Nanobody substitutions against phosphoheptose isomerase

Target, phosphoheptose isomerase from Gemmatimonadota (possibly one domain of it): MEALETHARWVSETLVSGGRLFFCGNGGSAADAQHLAAEYVVRFERNRRGLSAMALTTDAAVLTAVGNDFGYEQIFARQIEALSSKGDLLILLSTSGLSPNLVAAAQQARTLHVRTIALLGRGGGILRDEVDLPIVVPTDSIARAQEVHLLIGHAVCDLVDTALGEA

Starting nanobody (VHH): EVQLLESGGGEVQPGGSLRLSCAASGFTFSKYVMHWYRQAPGKQREWVSTILVGGWTSYASSVKGRFTISRDNAKNTLYLQMSSLRAEDTAVYYCAKARAGNRRDPSPLYWGQGTLVTVKP

A model of the two together, with the target as the first chain:
Amino acid sequence: MEALETHARWVSETLVSGGRLFFCGNGGSAADAQHLAAEYVVRFERNRRGLSAMALTTDAAVLTAVGNDFGYEQIFARQIEALSSKGDLLILLSTSGLSPNLVAAAQQARTLHVRTIALLGRGGGILRDEVDLPIVVPTDSIARAQEVHLLIGHAVCDLVDTALGEA
Amino acid sequence: EVQLLESGGGEVQPGGSLRLSCAASGFTFSKYVMHWYRQAPGKQREWVSTILVGGWTSYASSVKGRFTISRDNAKNTLYLQMSSLRAEDTAVYYCAKARAGNRRDPSPLYWGQGTLVTVKP
């Protein structure tokens, strides 16, 4: 409960200050990253201005070039290096909390003063200790974790829409 | 039409306090994110503080812990309580309202006229 409110507050603060949201994850969580980014860019339930967000999971040229030239573990960290600015917010989705490419992204964000939030499963894995705000869904089920991650993501969208008001 | 009228500025000694007010009209005040900005002589206007709908607040690092933004929706008034003032806080302070935007019209801020705060050495 408190973590959900903190997540929404950090998103709202970032957007109001002109920052950008970044979303990343692997597999089904990559699709969830795209889903949640779209809720900000387009709209959630009411019409309002587009909000600055992007998923790091969509540009095949970037993903394949980084994977080929620098290694798959760098596919998100390289984009954070190139695209983010101090005050932006990175949201990571991981049912295991162990994915090397997400750990690398969190570490890169830290060096750039980009706050990090992780939606996690199981016991939170390595990412629990690498991010500024871990939110752990305590289940071994990948599917259940992803369902709850999306539920959390939509709840945050509601809170952010309220907090931003008509702006 | 949107109107924002700042008041409460003046001269103060270092370490002193001031409370700025901004009277708002022409829009549903409670539904909008509100900001304070300031502009020191010869410098660009800079963000100071924001209060979200529902009361969450944020601050520039230079004023965090010394300034407090608040709002009274019943009086359509935005406040900035300033304490531990320093010479570097000398500026014209502006109340600002985010303009509701759409994809074709960027969301500029509506500004008040400003109120001068001078912190004497």
């Amino acid at each position: 409960m408190e973590a959900l409110e903190t997540h929404a507050r950090w998103v709202s603060e970032t957007l109001v200050s002109g920052g950008r949201l970044f979303f990343c994850g692997n597999g089904g969580s990559a699709a969830d990253a795209q889903h949640l980014a779209a809720e900000y860019v387009v709209r959630f339930e009411r019409n309002r201005r587009g909000l600055s967000a992007m998923a790091l999971t969509t540009d095949a040229a970037v993903l394949t070039a980084v994977g080929n030239d620098f290694g798959y573990e760098q596919i998100f960290a390289r984009q954070i290096e190139a695209l983010s600015s101090k005050g932006d917010l990175l949201i990571l989705l991981s049912t295991s909390g162990l994915s090397p490419n997400l750990v690398a992204a969190a570490q890169q964000a830290r060096t750039l003063h980009v706050r990090t939030i992780a939606l996690l499963g199981r016991g939170g894995g390595i990412l629990r200790d690498e991010v500024d705000l871990p939110i752990v869904v305590p289940t071994d089920s990948i599917a259940r974790a992803q369902e709850v991650h999306l539920l959390i993501g939509h709840a945050v969208c509601d809170l952010v829409d309220t907090a931003l008001g008509e702006a | 039409e949107v109107q924002l009228l700042e008041s409460g500025g003046g001269e103060v000694q270092p370490g002193g306090s001031l409370r700025l007010s901004c009277a708002a009209s022409g829009f549903t005040f409670s539904k909008y994110v509100m900001h304070w900005y300031r502009q020191a002589p010869g410098k660009q206007r800079e963000w100071v503080s924001t209060i979200l709908v529902g009361g969450w607040t944020s601050y520039a690092s230079s004023v965090k812990g010394r300034f407090t933004i608040s709002r009274d929706n019943a009086k359509n008034t935005l406040y900035l309580q300033m304490s531990s003032l320093r010479a570097e806080d000398t500026a014209v302070y502006y109340c600002a309202k985010a303009r509701a935007g759409n994809r074709r019209d960027p969301s500029p801020l509506y500004w008040g006229q400003g109120t001068l705060v001078t912190v004497k050495p």

The site is formed mainly by helices near the two ends of the target sequence and by neighbouring loops. At the start, the binder's CDR1 lies against target V16, L164, E166 and A167. Its CDR2 reaches from target A163 and G165 across to the helix bearing E5, A8, R9, S12 and E13. Residues are numbered sequentially along each chain, not by an antibody scheme. All structures and binding outcomes here are computed predictions, not laboratory measurements.

Each step alters the running best, which is initially the starting nanobody.

Step 1. Binder N102, in CDR3, has no steady contact with the target. What does N102→F do? Result: Predicted binding is about the same, and the running best keeps N102. The phenylalanine finds no lasting partner either, which probably explains why the added hydrophobic surface makes no difference in this design.

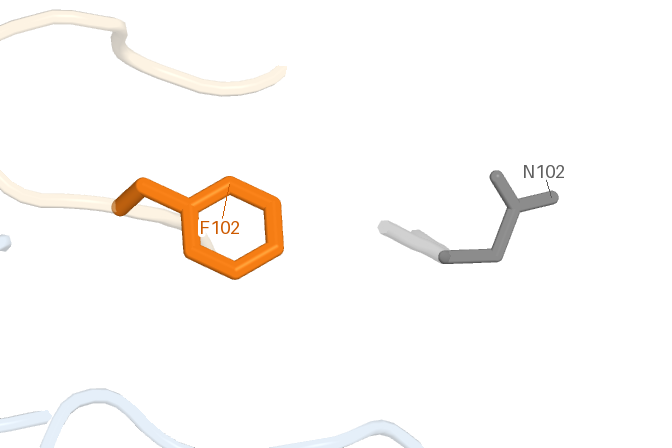
N102→F, with no target residue near enough to draw; close-ups show the old side chain in gray, the new one in orange and target residues in blue. Dashes in these pictures mark polar contacts in a single prediction; the text goes by what most predictions agree on, which may be fewer bonds.

Step 2. In CDR2, binder G54 makes no lasting contact with the target. How does G54→N fare? Result: It brings a large predicted gain and becomes the running best. N54 rests against target A163, while binder L52 loses touch with target S12. The new side chain may fill space at the end of the helix, and replacing flexible glycine may also steady the loop.

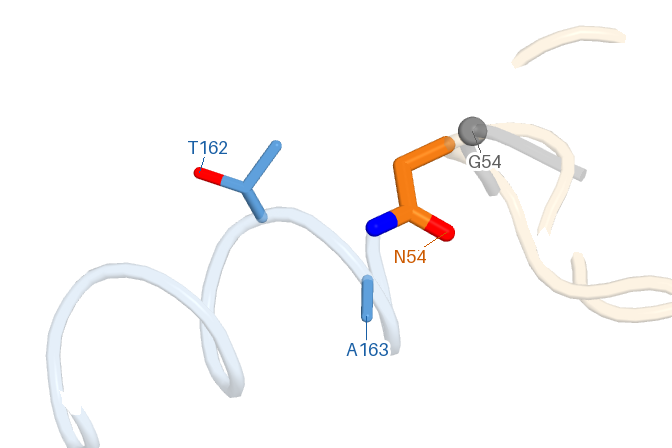
G54→N with target T162 and A163.

Step 3. Binder L52, also in CDR2, sits against target A163. What follows from L52→I? Result: The substitution is expected to reduce affinity sharply, so L52 stays. The variant cannot be placed reliably on the target. Isoleucine matches leucine in size and hydrophobicity but branches closer to the backbone, which suggests that shape matters here.

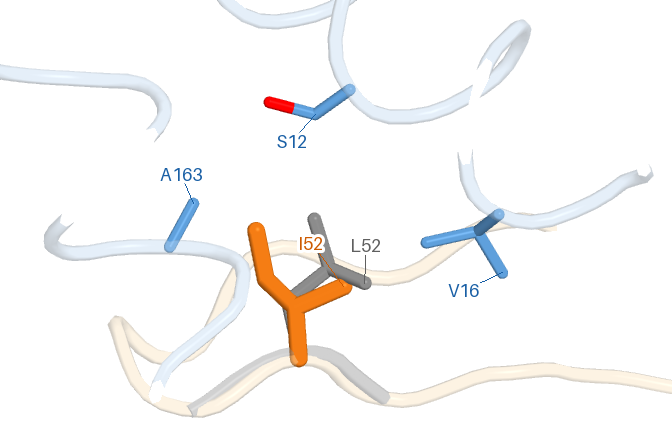
L52→I with target S12, V16 and A163.

Step 4. Binder S58, in CDR2, touches target E13. How does S58→H affect binding? Result: It is predicted to weaken binding and is dropped. H58 touches target E13 and V16, and binder T50 also reaches V16. These added contacts do not explain the loss, but they show that touching more of the target need not help.

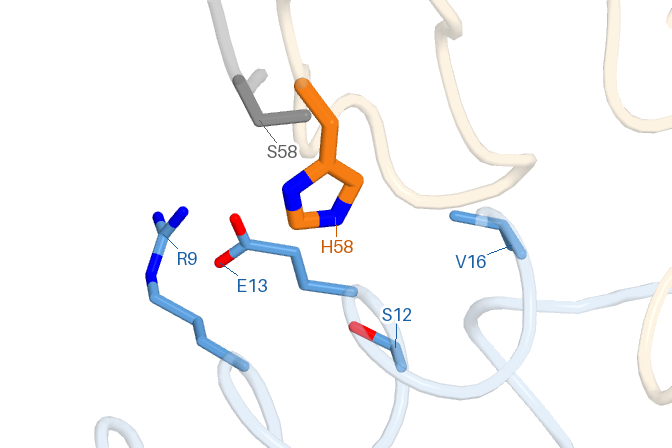
S58→H with target R9, S12, E13 and V16.

Step 5. Binder R103, in CDR3, lies against target R20, bringing like charges together. What is the effect of R103→L? Result: Expected affinity is essentially unchanged, and R103 remains. L103 meets target L15 and forms a backbone hydrogen bond with G18. Binder R104 also bonds to the G18 backbone and now leans on target R20, while binder G101 loses its backbone bond to L15. The changes may cancel, especially as an arginine still sits beside R20.

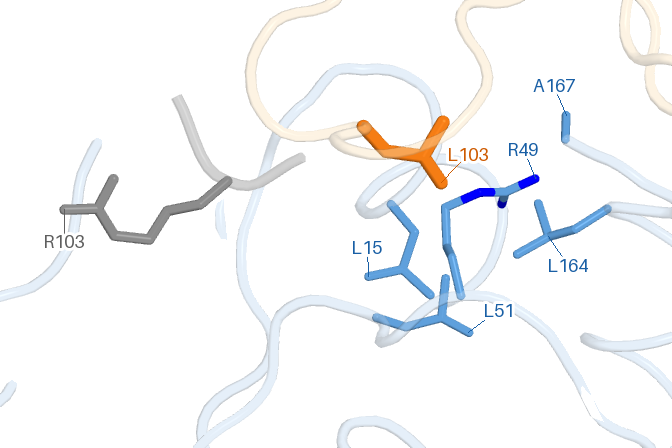
R103→L with target L15, R49, L51, L164 and A167.

Step 6. Binder L52 makes a nonpolar contact with target A163. What happens with L52→N? Result: A large predicted loss leaves the running best as it is. No dependable bound arrangement emerges. Asparagine branches at the same point as leucine but is polar, so the position probably needs hydrophobic character as well as a suitable outline.

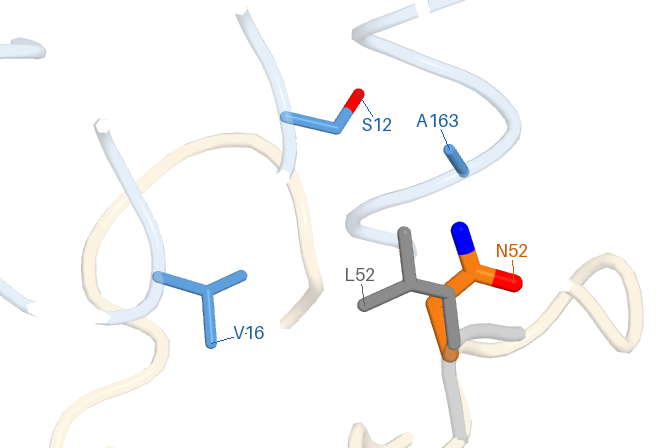
L52→N with target S12, V16 and A163.

Step 7. In CDR1, binder Y32 rests on target E166. How does the design respond to Y32→S? Result: The substitution is expected to reduce affinity and is not kept. S32 only grazes target A167. Serine is probably too short to replace the broad surface that the aromatic ring lays against E166.

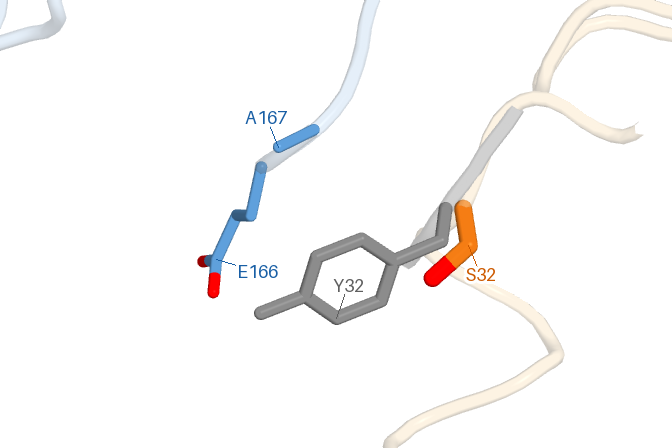
Y32→S with target E166 and A167.

Step 8. Binder L52 touches target A163, and its CDR2 neighbour W56 spans target E5, A8, R9 and A163. What do L52→V and W56→R do together? Result: The pair is predicted to weaken binding greatly, and neither is carried forward. The binder's position becomes uncertain. Valine shortens the side chain at 52, while arginine replaces a ring bridging both helices with a positive charge near target R9. Either or both could be responsible.

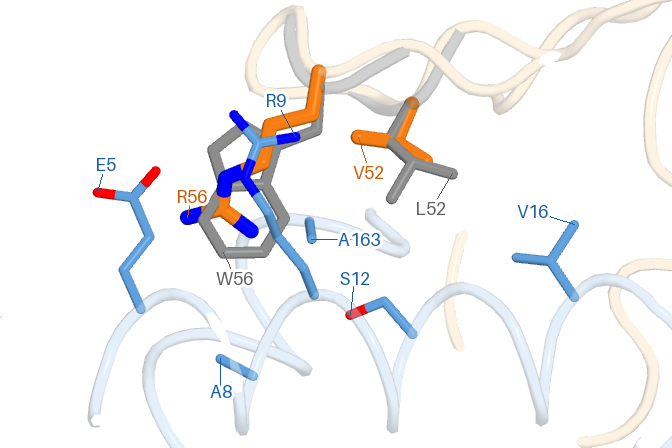
L52→V and W56→R with target E5, A8, R9, S12, V16 and A163.

Step 9. Binder S58 contacts target E13, and binder A100, in CDR3, contacts target L164. What comes of combining S58→Y and A100→N? Result: Together they are expected to enhance affinity, and both enter the running best. Y58 lies against target E13 and hydrogen-bonds to the backbone of R9, whereas N100 only brushes target R49 and E166. Binder W56 gains contact with target S12, and binder G101 loses its backbone bond to target L15. Tyrosine's reach offers a plausible explanation, but this step cannot separate the two substitutions.

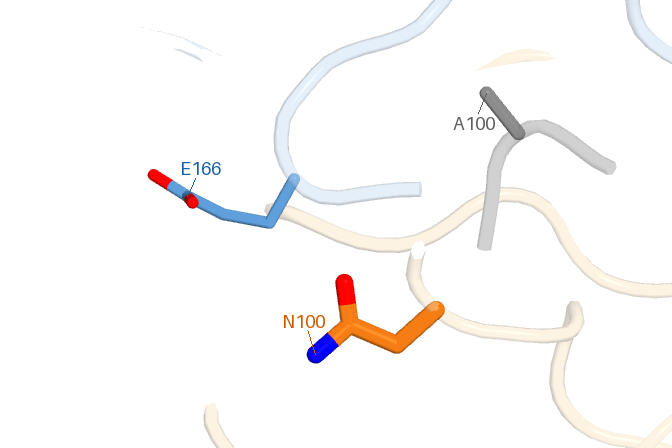
A100→N with target E166.

Step 10. Binder V33, in CDR1, nestles among target V16, L164 and A167, while binder N54 touches A163. How do V33→L and N54→A fare? Result: The predicted loss is large, so V33 and N54 stay. L33 retains only target L164, which binder L52 now touches too, and A54 still meets A163. Leucine may be too bulky at 33, or alanine may support CDR2 less well than asparagine; their separate effects are unknown.

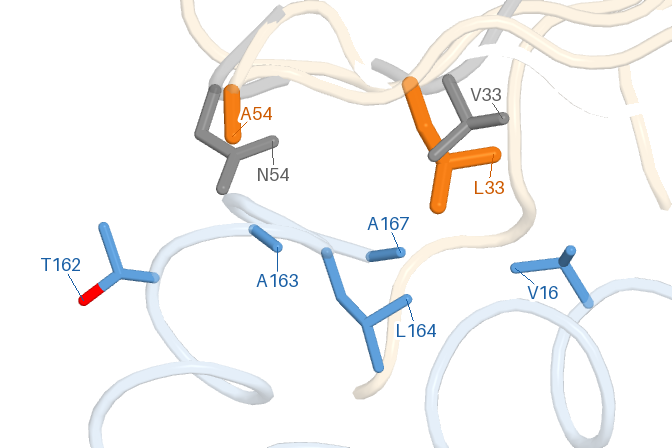
V33→L and N54→A with target V16, T162, A163, L164 and A167.

Step 11. In the running best, binder L52 contacts target V16 and A163. What does L52→Y do? Result: It is predicted to weaken binding substantially and is set aside. Y52 touches target S12, V16, A163 and L164, but binder W56 loses S12 and binder Y58 loses its bond to R9. The larger ring seems to crowd its neighbours. Taken with the other replacements at 52, this points to a space closely suited to leucine.

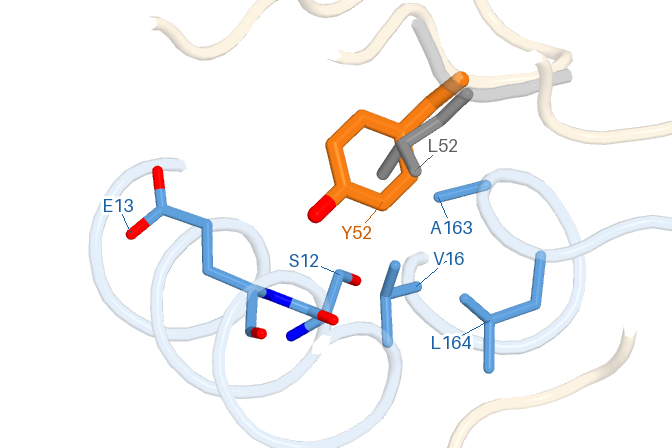
L52→Y with target S12, E13, V16, A163 and L164.

Step 12. Binder Y58 bonds to the backbone of target R9 and rests on E13, while binder R104, in CDR3, sits near the like-charged target R20. What is the outcome of Y58→E with R104→D? Result: The pair is expected to reduce affinity greatly, and the running best stands. The modelled complex is too uncertain to assign contacts. Aspartate could in principle complement R20, but glutamate at 58 removes the ring and may repel target E13. Neither substitution can be blamed alone.

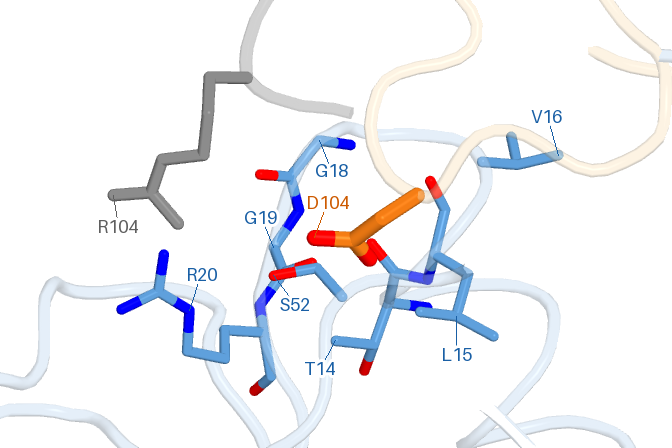
R104→D with target residues including L15, V16, G18 and R20.

Step 13. Binder Y58 engages target R9 and E13. What happens with Y58→S, leaving binder N100 in place? Result: There is a predicted loss, so Y58 is retained. Serine still touches E13, but the bond to R9 disappears, as does the contact between binder W56 and target S12. This isolates a contribution from tyrosine. It probably carries its hydroxyl to a backbone site that serine and histidine cannot reach, and a charged glutamate could not donate such a bond.

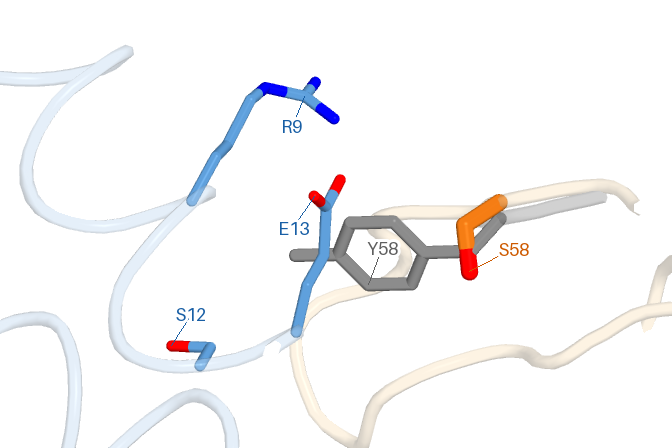
Y58→S with target R9, S12 and E13.

Step 14. Binder V53, in CDR2, shares a backbone hydrogen bond with target A163 and lies against L164 and G165. How does V53→E affect the design? Result: Binding is predicted to weaken severely, and V53 stays. No convincing placement on the target is found. A likely reason is that the C-terminal end of a helix, with its exposed carbonyl oxygens, is a poor setting for a negative charge.

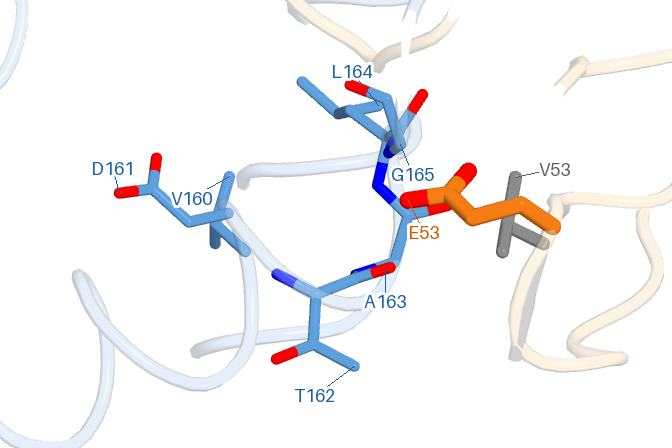
V53→E with target V160 through G165.

Step 15. Binder N102 still lacks a steady target contact in a running best that now carries N54, Y58 and N100. What does N102→F do here? Result: It is predicted to strengthen binding and joins the running best. The binder shifts on the target, and F102 settles among target L15, V16, R49, L51 and L164. Binder N100 gains a backbone hydrogen bond to R49, binder R103 touches target G18, and binder R104 bonds backbone to backbone with V16, which binder V33 no longer touches. Burying the ring in this largely hydrophobic patch probably drives the gain. The same substitution is neutral in step 1, so its value appears to depend on one or more of the substitutions adopted in between.

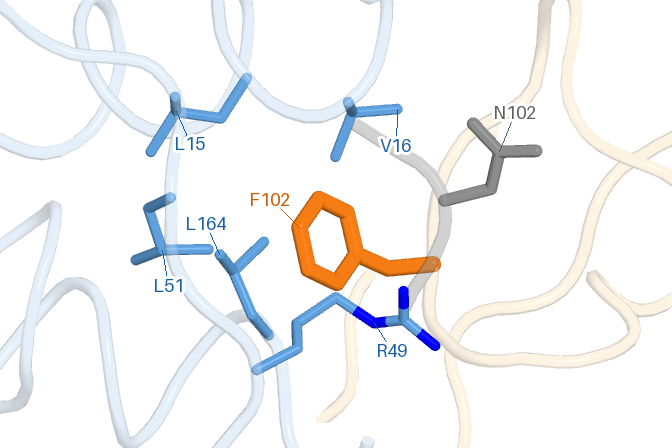
N102→F with target L15, V16, R49, L51 and L164.

The best design overall carries G54→N, S58→Y, A100→N and N102→F, and it is predicted to bind far more strongly than the start, with a confidently modelled interface.

Final nanobody: EVQLLESGGGEVQPGGSLRLSCAASGFTFSKYVMHWYRQAPGKQREWVSTILVNGWTYYASSVKGRFTISRDNAKNTLYLQMSSLRAEDTAVYYCAKARNGFRRDPSPLYWGQGTLVTVKP

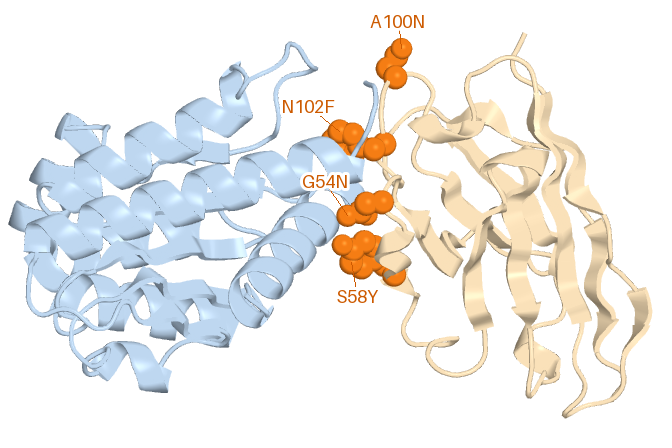
The whole final complex, with the target in pale blue, the binder in pale orange and the side chains that differ from the start as orange spheres.

For this target, the predictions favor a CDR2 fitted closely around target A163: leucine at binder position 52, valine at 53 with its backbone hydrogen bond, and asparagine rather than glycine at 54. They also favor well-placed aromatic side chains. Binder Y32 covers target E166 beside the backbone bond from binder K31, W56 bridges the helices, and Y58 reaches the backbone of target R9. With the other substitutions present, binder F102 occupies the patch around target L15, V16, L51 and L164. The case for binder V33, W56 and N100 is less direct, because those positions change only in paired substitutions.

The predictions disfavor a polar, β-branched or aromatic replacement at binder position 52, glutamate at 53, serine at 32, and serine or histidine at 58. Replacing a binder arginine near target R20 brings no predicted gain in the variants tried. Added contacts appear most useful when they suit the local shape and leave the existing CDR2 hydrogen bonds intact.